# Designing a minibinder against PBS lyase

The target is a bacterial PBS lyase, possibly a single domain of it.

Target sequence: MPKLFRDRTLPALCPFCRAEIPPPAEVEGGQWYDFAAGSCTCGAIFAHDPTARNGGAVFLQALLMAADGDMDRAMGLGEGVDYDVGYVQKYNSELHRLEPNSFGTLYFVRLRAAAGD

Starting minibinder: NKDRWVLFLFMQFAKKLRGKPKDRKLVRREKRKALREIEKNPNLSKKEKRFLKKDFKRAVKMFFRGLRKQANQ

Predicted complex (target, then binder):
Amino acid sequence: MPKLFRDRTLPALCPFCRAEIPPPAEVEGGQWYDFAAGSCTCGAIFAHDPTARNGGAVFLQALLMAADGDMDRAMGLGEGVDYDVGYVQKYNSELHRLEPNSFGTLYFVRLRAAAGD
Amino acid sequence: NKDRWVLFLFMQFAKKLRGKPKDRKLVRREKRKALREIEKNPNLSKKEKRFLKKDFKRAVKMFFRGLRKQANQ
Repeated sequence: MPKLFRDRTLPALCPFCRAEIPPPAEVEGGQWYDFAAGSCTCGAIFAHDPTARNGGAVFLQALLMAADGDMDRAMGLGEGVDYDVGYVQKYNSELHRLEPNSFGTLYFVRLRAAAGD
Repeated sequence: NKDRWVLFLFMQFAKKLRGKPKDRKLVRREKRKALREIEKNPNLSKKEKRFLKKDFKRAVKMFFRGLRKQANQ
């Protein structure tokens, strides 16, 4: 393939450890979770907002999943104290790559206790 | 960052309900407060207000869904 083709998209990487991430997938127990999600080998949990209009709800899902589905635990965690957040913007879920015209965002939560170096 | 701000409003809402998630008057009051904060924000367009309010409401729905899941375990 020409080098110019490679310059049109970028790989989807964890904002914490820069490892390649799996494509977000439908979560087991889908009656409780609205968004596709996944995890990074560093312990970060992420969820997909395909429209750029659900960021608060997608963030909440990622936080809840990081807390093992325990909403009371999740609500007791403090950003910058117990967990860090990150984003991957311009995410194209059909390609599993970043593309300038895409509106998708992956929202990441990594518990500080789960952080891998 | 508008997404972080909506999550912040949601976390404040959830914090107020801690230990009292079945108090329907409190839930309605705090939900209305958060929606009003979005509506009165002068830095948001009318379209942005509509989207952020929907985002907040979806977070609230997910919050109570999560509490119901825990109650069933």

All structures and outcomes here are computed predictions, not laboratory measurements.

## 1. D55L

Binding to the target, given D55L, is predicted to drop sharply. In the parent (the best design so far), D55 on the binder's third helix lies against target N54 and G56 and hydrogen-bonds to the backbone of G55, G56 and A57. These residues begin a target helix, where exposed backbone NH groups typically welcome a carboxylate. Leucine cannot accept hydrogen bonds, which may explain why the candidate cannot be placed reliably on the target. D55 stays.

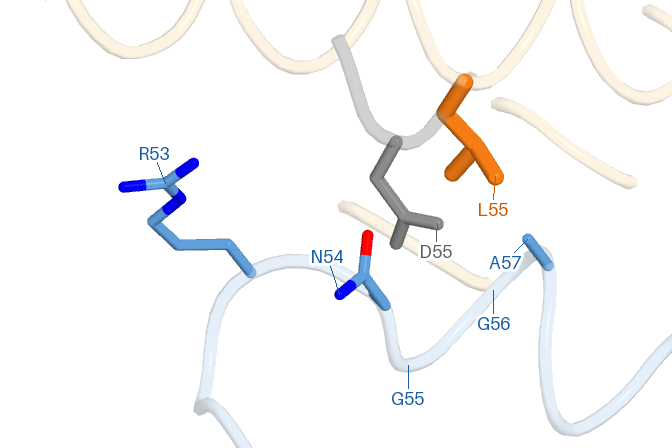
D55L near target N54, G55, G56 and A57, with the old side chain gray, the new one orange and target residues blue. Each close-up shows one of several predicted models, with close polar atoms joined by dashes; a bond that most other predictions lack is treated as absent in the text.

## 2. R4F

The R4F substitution is predicted to be about neutral for affinity. R4, on the binder's first helix, touches target F59 and V85 and forms a salt bridge with E79. Phenylalanine keeps the nonpolar contacts and gives up the charge pair. The salt bridge may be worth little, or the ring may compensate for it. The parent keeps R4.

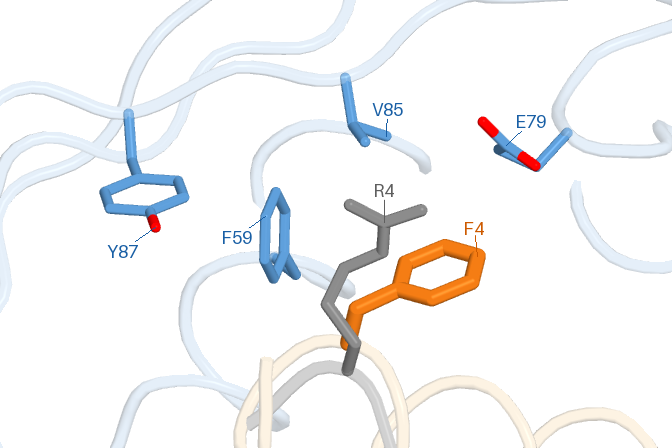
R4F with target F59, E79, V85 and Y87.

## 3. D55E

The predicted affinity conferred by D55E trails far behind the parent's. Glutamate preserves the charge that aspartate presents to the target's G55–A57 backbone, yet no dependable binding pose emerges. Charge alone seems insufficient: the extra methylene probably carries the carboxylate out of position. The change is dropped.

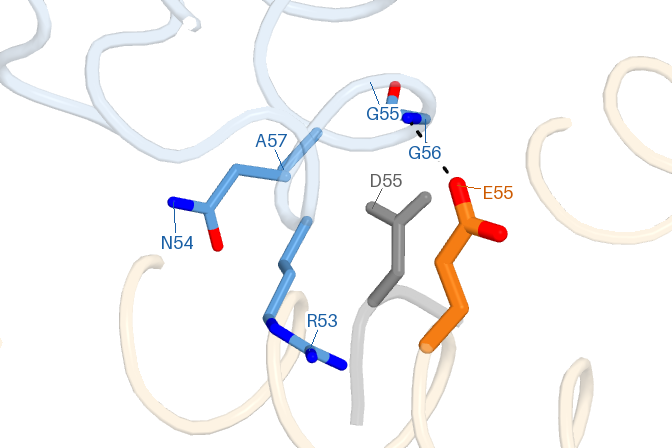
D55E beside target residues R53 through A57.

## 4. F51I and Q70D

Swap in F51I and Q70D, and the binder is expected to end up much weaker. On the parent's third helix, F51 rests against target R53, while Q70 hydrogen-bonds to target D70 and the backbone of M71. The candidate has no trustworthy pose. Isoleucine removes an aromatic face suited to arginine, and the new aspartate could repel the target's D70. Either might be responsible, and neither is kept.

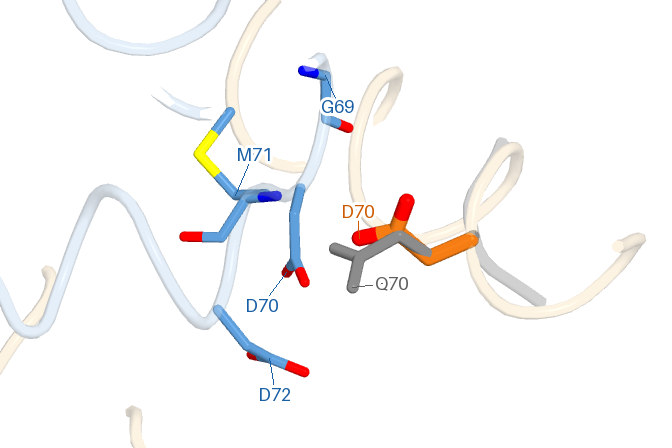
Q70D near target D70 and M71, with the candidate superimposed on the parent's pose.

## 5. R28K

When you put R28K into the binder, predicted affinity holds about steady. Position 28 is on the second helix, and neither residue makes lasting contact with the target. Little effect is unsurprising for an exchange that preserves charge away from the interface. R28 remains.

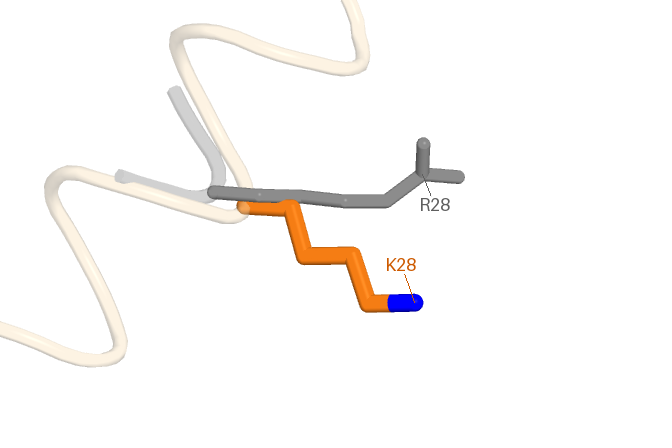
R28K, with no target residue near enough to draw.

## 6. L67Y

With L67Y, modelled binding falls. L67, late in the binder's third helix, touches target M71. Tyrosine keeps that contact and also reaches target D72, forming a hydrogen bond. The contacts do not explain the loss, but they show that an added hydrogen bond need not improve a design. Leucine stays.

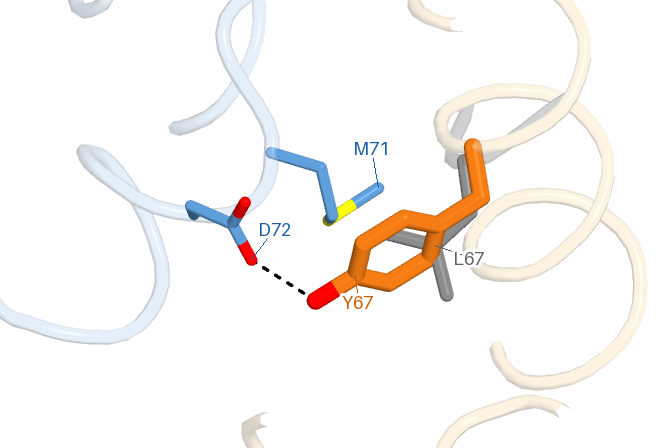
L67Y with target M71 and D72.

## 7. D3A and M11F

Together, D3A and M11F enhance predicted affinity. Both lie on the binder's first helix. Alanine still sits against target G55 and Y107, though it lacks aspartate's hydrogen bond to Y107. Where M11 touched only target M75, phenylalanine also reaches L60 and L63. Elsewhere, binder R4 loses touch with target F59, and binder F63 with M75.

Fuller coverage of a hydrophobic patch is a plausible source of the gain, but this candidate cannot separate the two changes. Both enter the new parent.

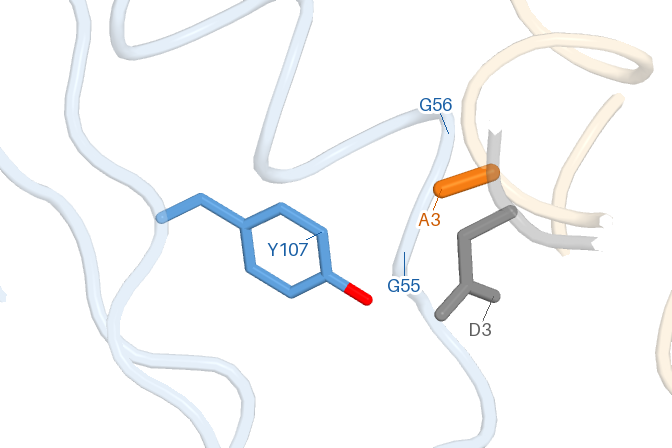
D3A with target G55, G56 and Y107.

## 8. F11H

The computed affinity with F11H falls short of the parent's. Phenylalanine nestles among target L60, L63 and M75, whereas histidine only grazes L63, M75 and their neighbors. New contacts from binder R4, F10 and L67 do not make up the difference. A smaller, more polar ring appears to suit this greasy patch less well, so F11 is retained.

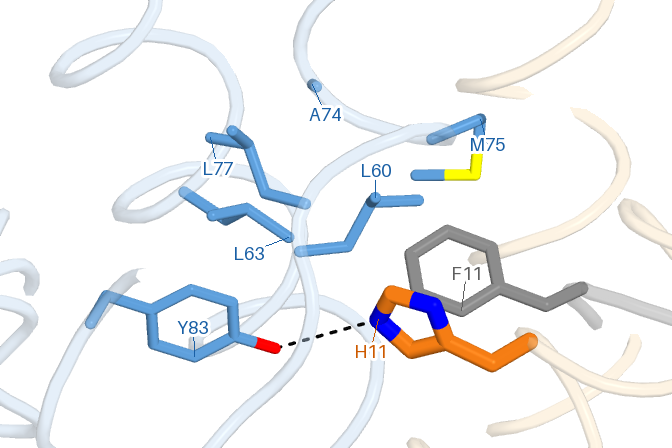
F11H among target L60, L63, A74, M75, L77 and Y83.

## 9. G66V

Introduce G66V and the binder is predicted to become stronger. Glycine, on the third helix, merely brushes target W32. Valine supplies a nonpolar side chain that meets target M71, and binder K15 gains contact with M75. The likely benefit is filling vacant space beside the methionine, and replacing a flexible glycine may also steady the helix. This candidate becomes the parent.

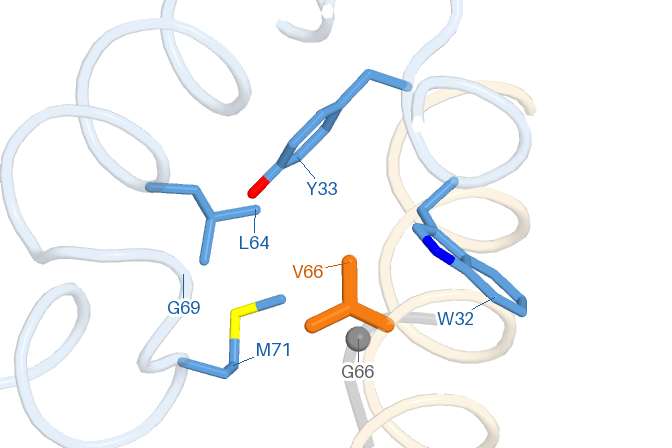
G66V with target W32, Y33, L64, G69 and M71.

## 10. D55N

When D55N goes into the binder, predicted affinity falls steeply. Asparagine still lies against target N54 and G56, but it hydrogen-bonds only to the backbone of A57, losing those to G55 and G56. Binder K15 also loses contact with target M75.

Glutamate preserves the charge and asparagine the size, yet both fare badly, as does leucine. The site seems to need aspartate's combination of short reach and negative charge. D55 stays.

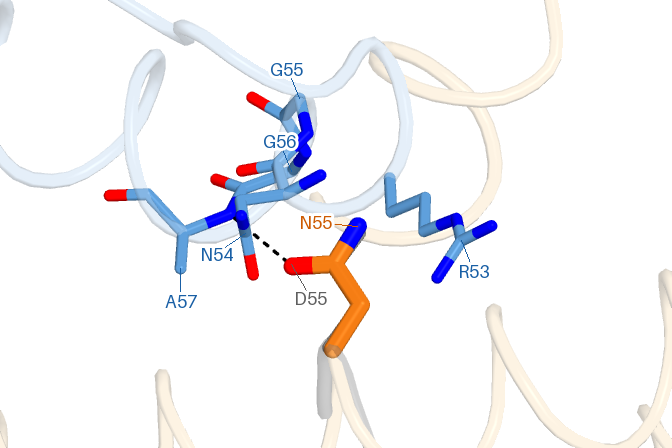
D55N alongside target N54, G55, G56 and A57.

## 11. A3D and V66G

Predicted binding, given A3D and V66G, drops a long way. Both changes restore starting residues. Binder D3 regains its hydrogen bond to target Y107, while G66 gives up the contact with M71. Binder D55 also loses its bond to the target's G55 backbone, and binder A59 no longer touches A57.

Removing valine probably contributes, given its benefit in candidate 9, but the share due to D3 is unclear. The parent keeps A3 and V66.

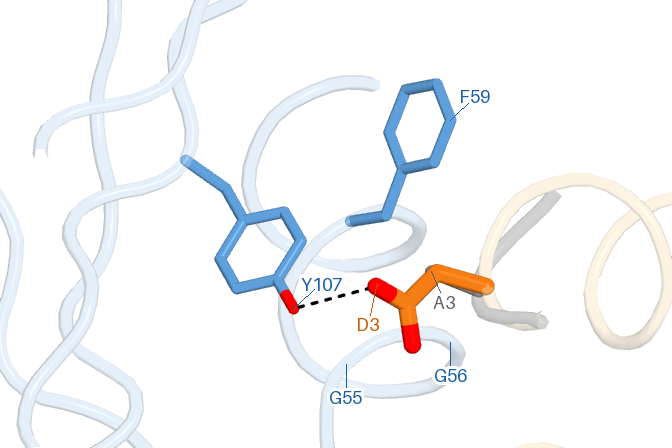
A3D with target G55, G56, F59 and Y107.

## 12. L7K and R65F

The L7K and R65F substitutions greatly reduce predicted affinity. On the first helix, lysine keeps leucine's contacts with target F59 and L60 and adds a hydrogen bond to Y83, but it brings a charge into nonpolar surroundings. On the third, phenylalanine touches target Q31 and W32 but forfeits arginine's salt bridge to D34 and hydrogen bond to the W32 backbone. Binder A14, K15 and A59 lose contacts too. Either change could be costly, and both are discarded.

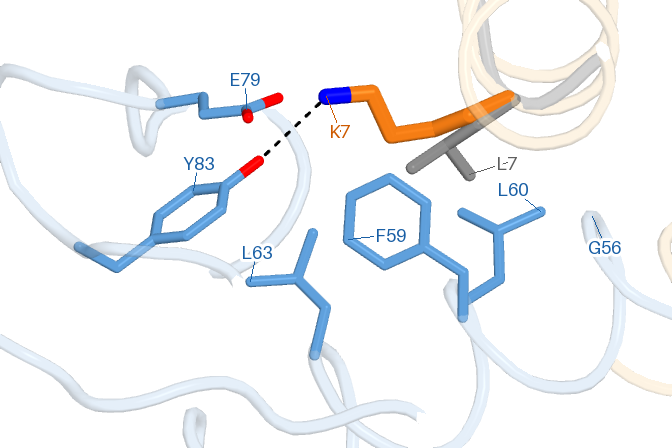
L7K near target F59, L60, L63 and Y83.

## 13. A3L and R4L

The affinity predicted for A3L with R4L lies well below the parent's. Binder L3 adds target G56 and F59 to alanine's contacts, while L4 abandons the E79 salt bridge and only skims F59. Binder V6 and K15 lose their contacts, and D55 loses its bond to the target's G55 backbone.

Since R4F removed the salt bridge at little cost in an earlier parent, crowding at position 3 is a reasonable but unproven explanation. Neither change is kept.

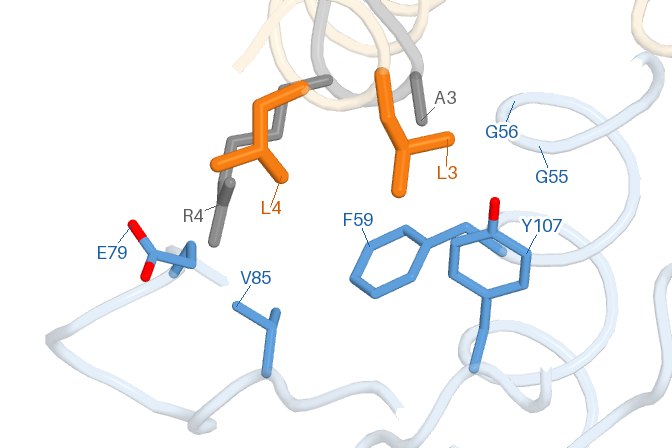
A3L and R4L with target G55, G56, F59, E79, V85 and Y107.

## 14. A3I

Swap in A3I and the result is a weaker binder in the prediction. Isoleucine touches target G55 and Y107, just as alanine does, but binder V6 parts from target G56 and binder F10 from M71. The extra bulk gains no new partner and may nudge the first helix away. A3 stays.

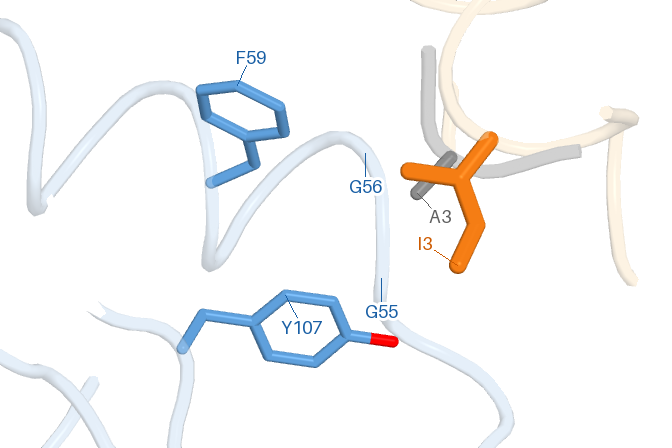
A3I beside target G55, G56, F59 and Y107.

## 15. A3V and R58M

When you put in A3V and R58M, predicted affinity holds roughly level. Binder V3 adds contact with target F59. On the third helix, M58 still touches target D34 and F35 but loses arginine's salt bridge to D34, hydrogen bond to N54 and contact with A57. Binder R4, V6 and D55 also shed interactions.

The contacts alone do not explain the tie: both changes may be tolerated, or their effects may cancel. The parent is unchanged.

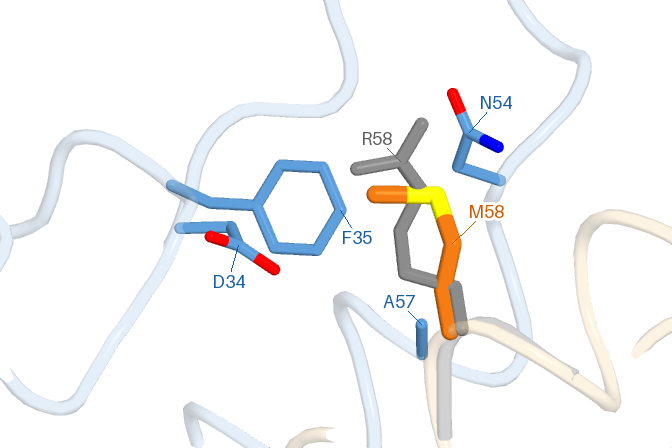
R58M with target D34, F35, N54 and A57.

## 16. M62F

Modelled binding, given M62F, stays about the same. M62, on the binder's third helix, contacts target F35, L60 and Q61. Phenylalanine keeps L60 and Q61 and trades F35 for W32, Y33 and L64, while binder F10 loses target M71. The site appears to accommodate either hydrophobic side chain without rewarding the broader contact. M62 is retained.

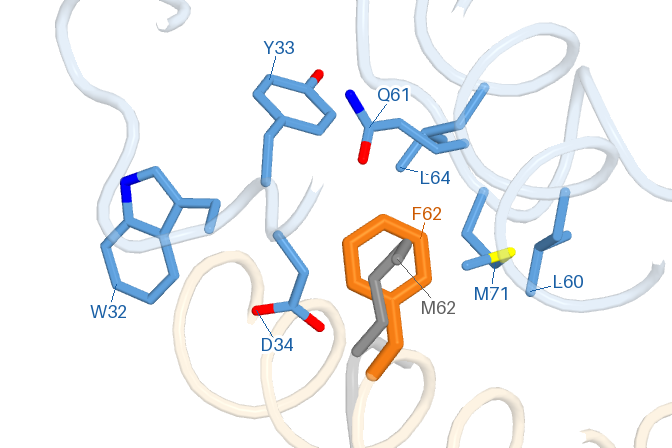
M62F among target W32, Y33, L60, Q61 and L64.

## The best design

The best design is candidate 9, which carries D3A, M11F and G66V. It is predicted to bind far better than the starting design, with a confidently modelled interface.

Final sequence: NKARWVLFLFFQFAKKLRGKPKDRKLVRREKRKALREIEKNPNLSKKEKRFLKKDFKRAVKMFFRVLRKQANQ

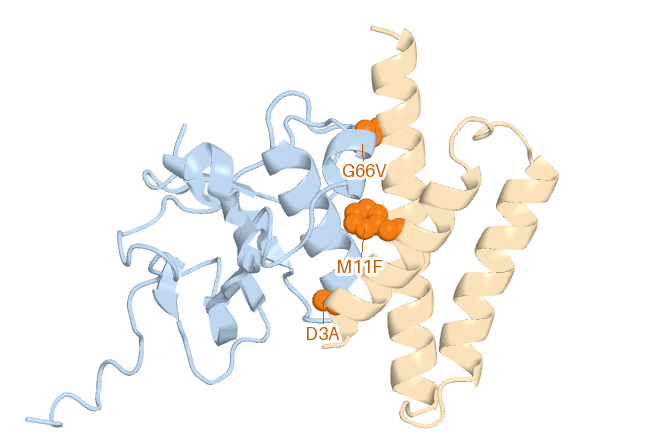
The final complex, with the target pale blue, the binder pale orange and side chains that differ from the start as orange spheres.

## What this target wants

The predictions favor aspartate at binder position 55, hydrogen-bonded to the target's G55–A57 backbone. The longer, neutral and hydrophobic replacements all carry large predicted losses.

They also favor nonpolar side chains over target F59, L60, L63, M71 and M75. Binder L7, F10, F11, M62, F63 and V66 cover this surface. Phenylalanine outperforms histidine at 11, valine outperforms glycine at 66, and either methionine or phenylalanine serves at 62. At position 3, against target G55 and Y107, alanine is the best-supported choice. Isoleucine is disfavored there, while valine ties only in combination with another change.

Among the polar contacts, the salt bridges from binder R4 and R58 can be lost in some settings without a net predicted penalty. Binder R65, F51, Q70 and L7 are prudent to keep, although each was replaced only as part of a pair. Avoid histidine at 11 and tyrosine at 67, be wary of placing charge in the hydrophobic patch, and do not assume that more contacts mean better predicted binding.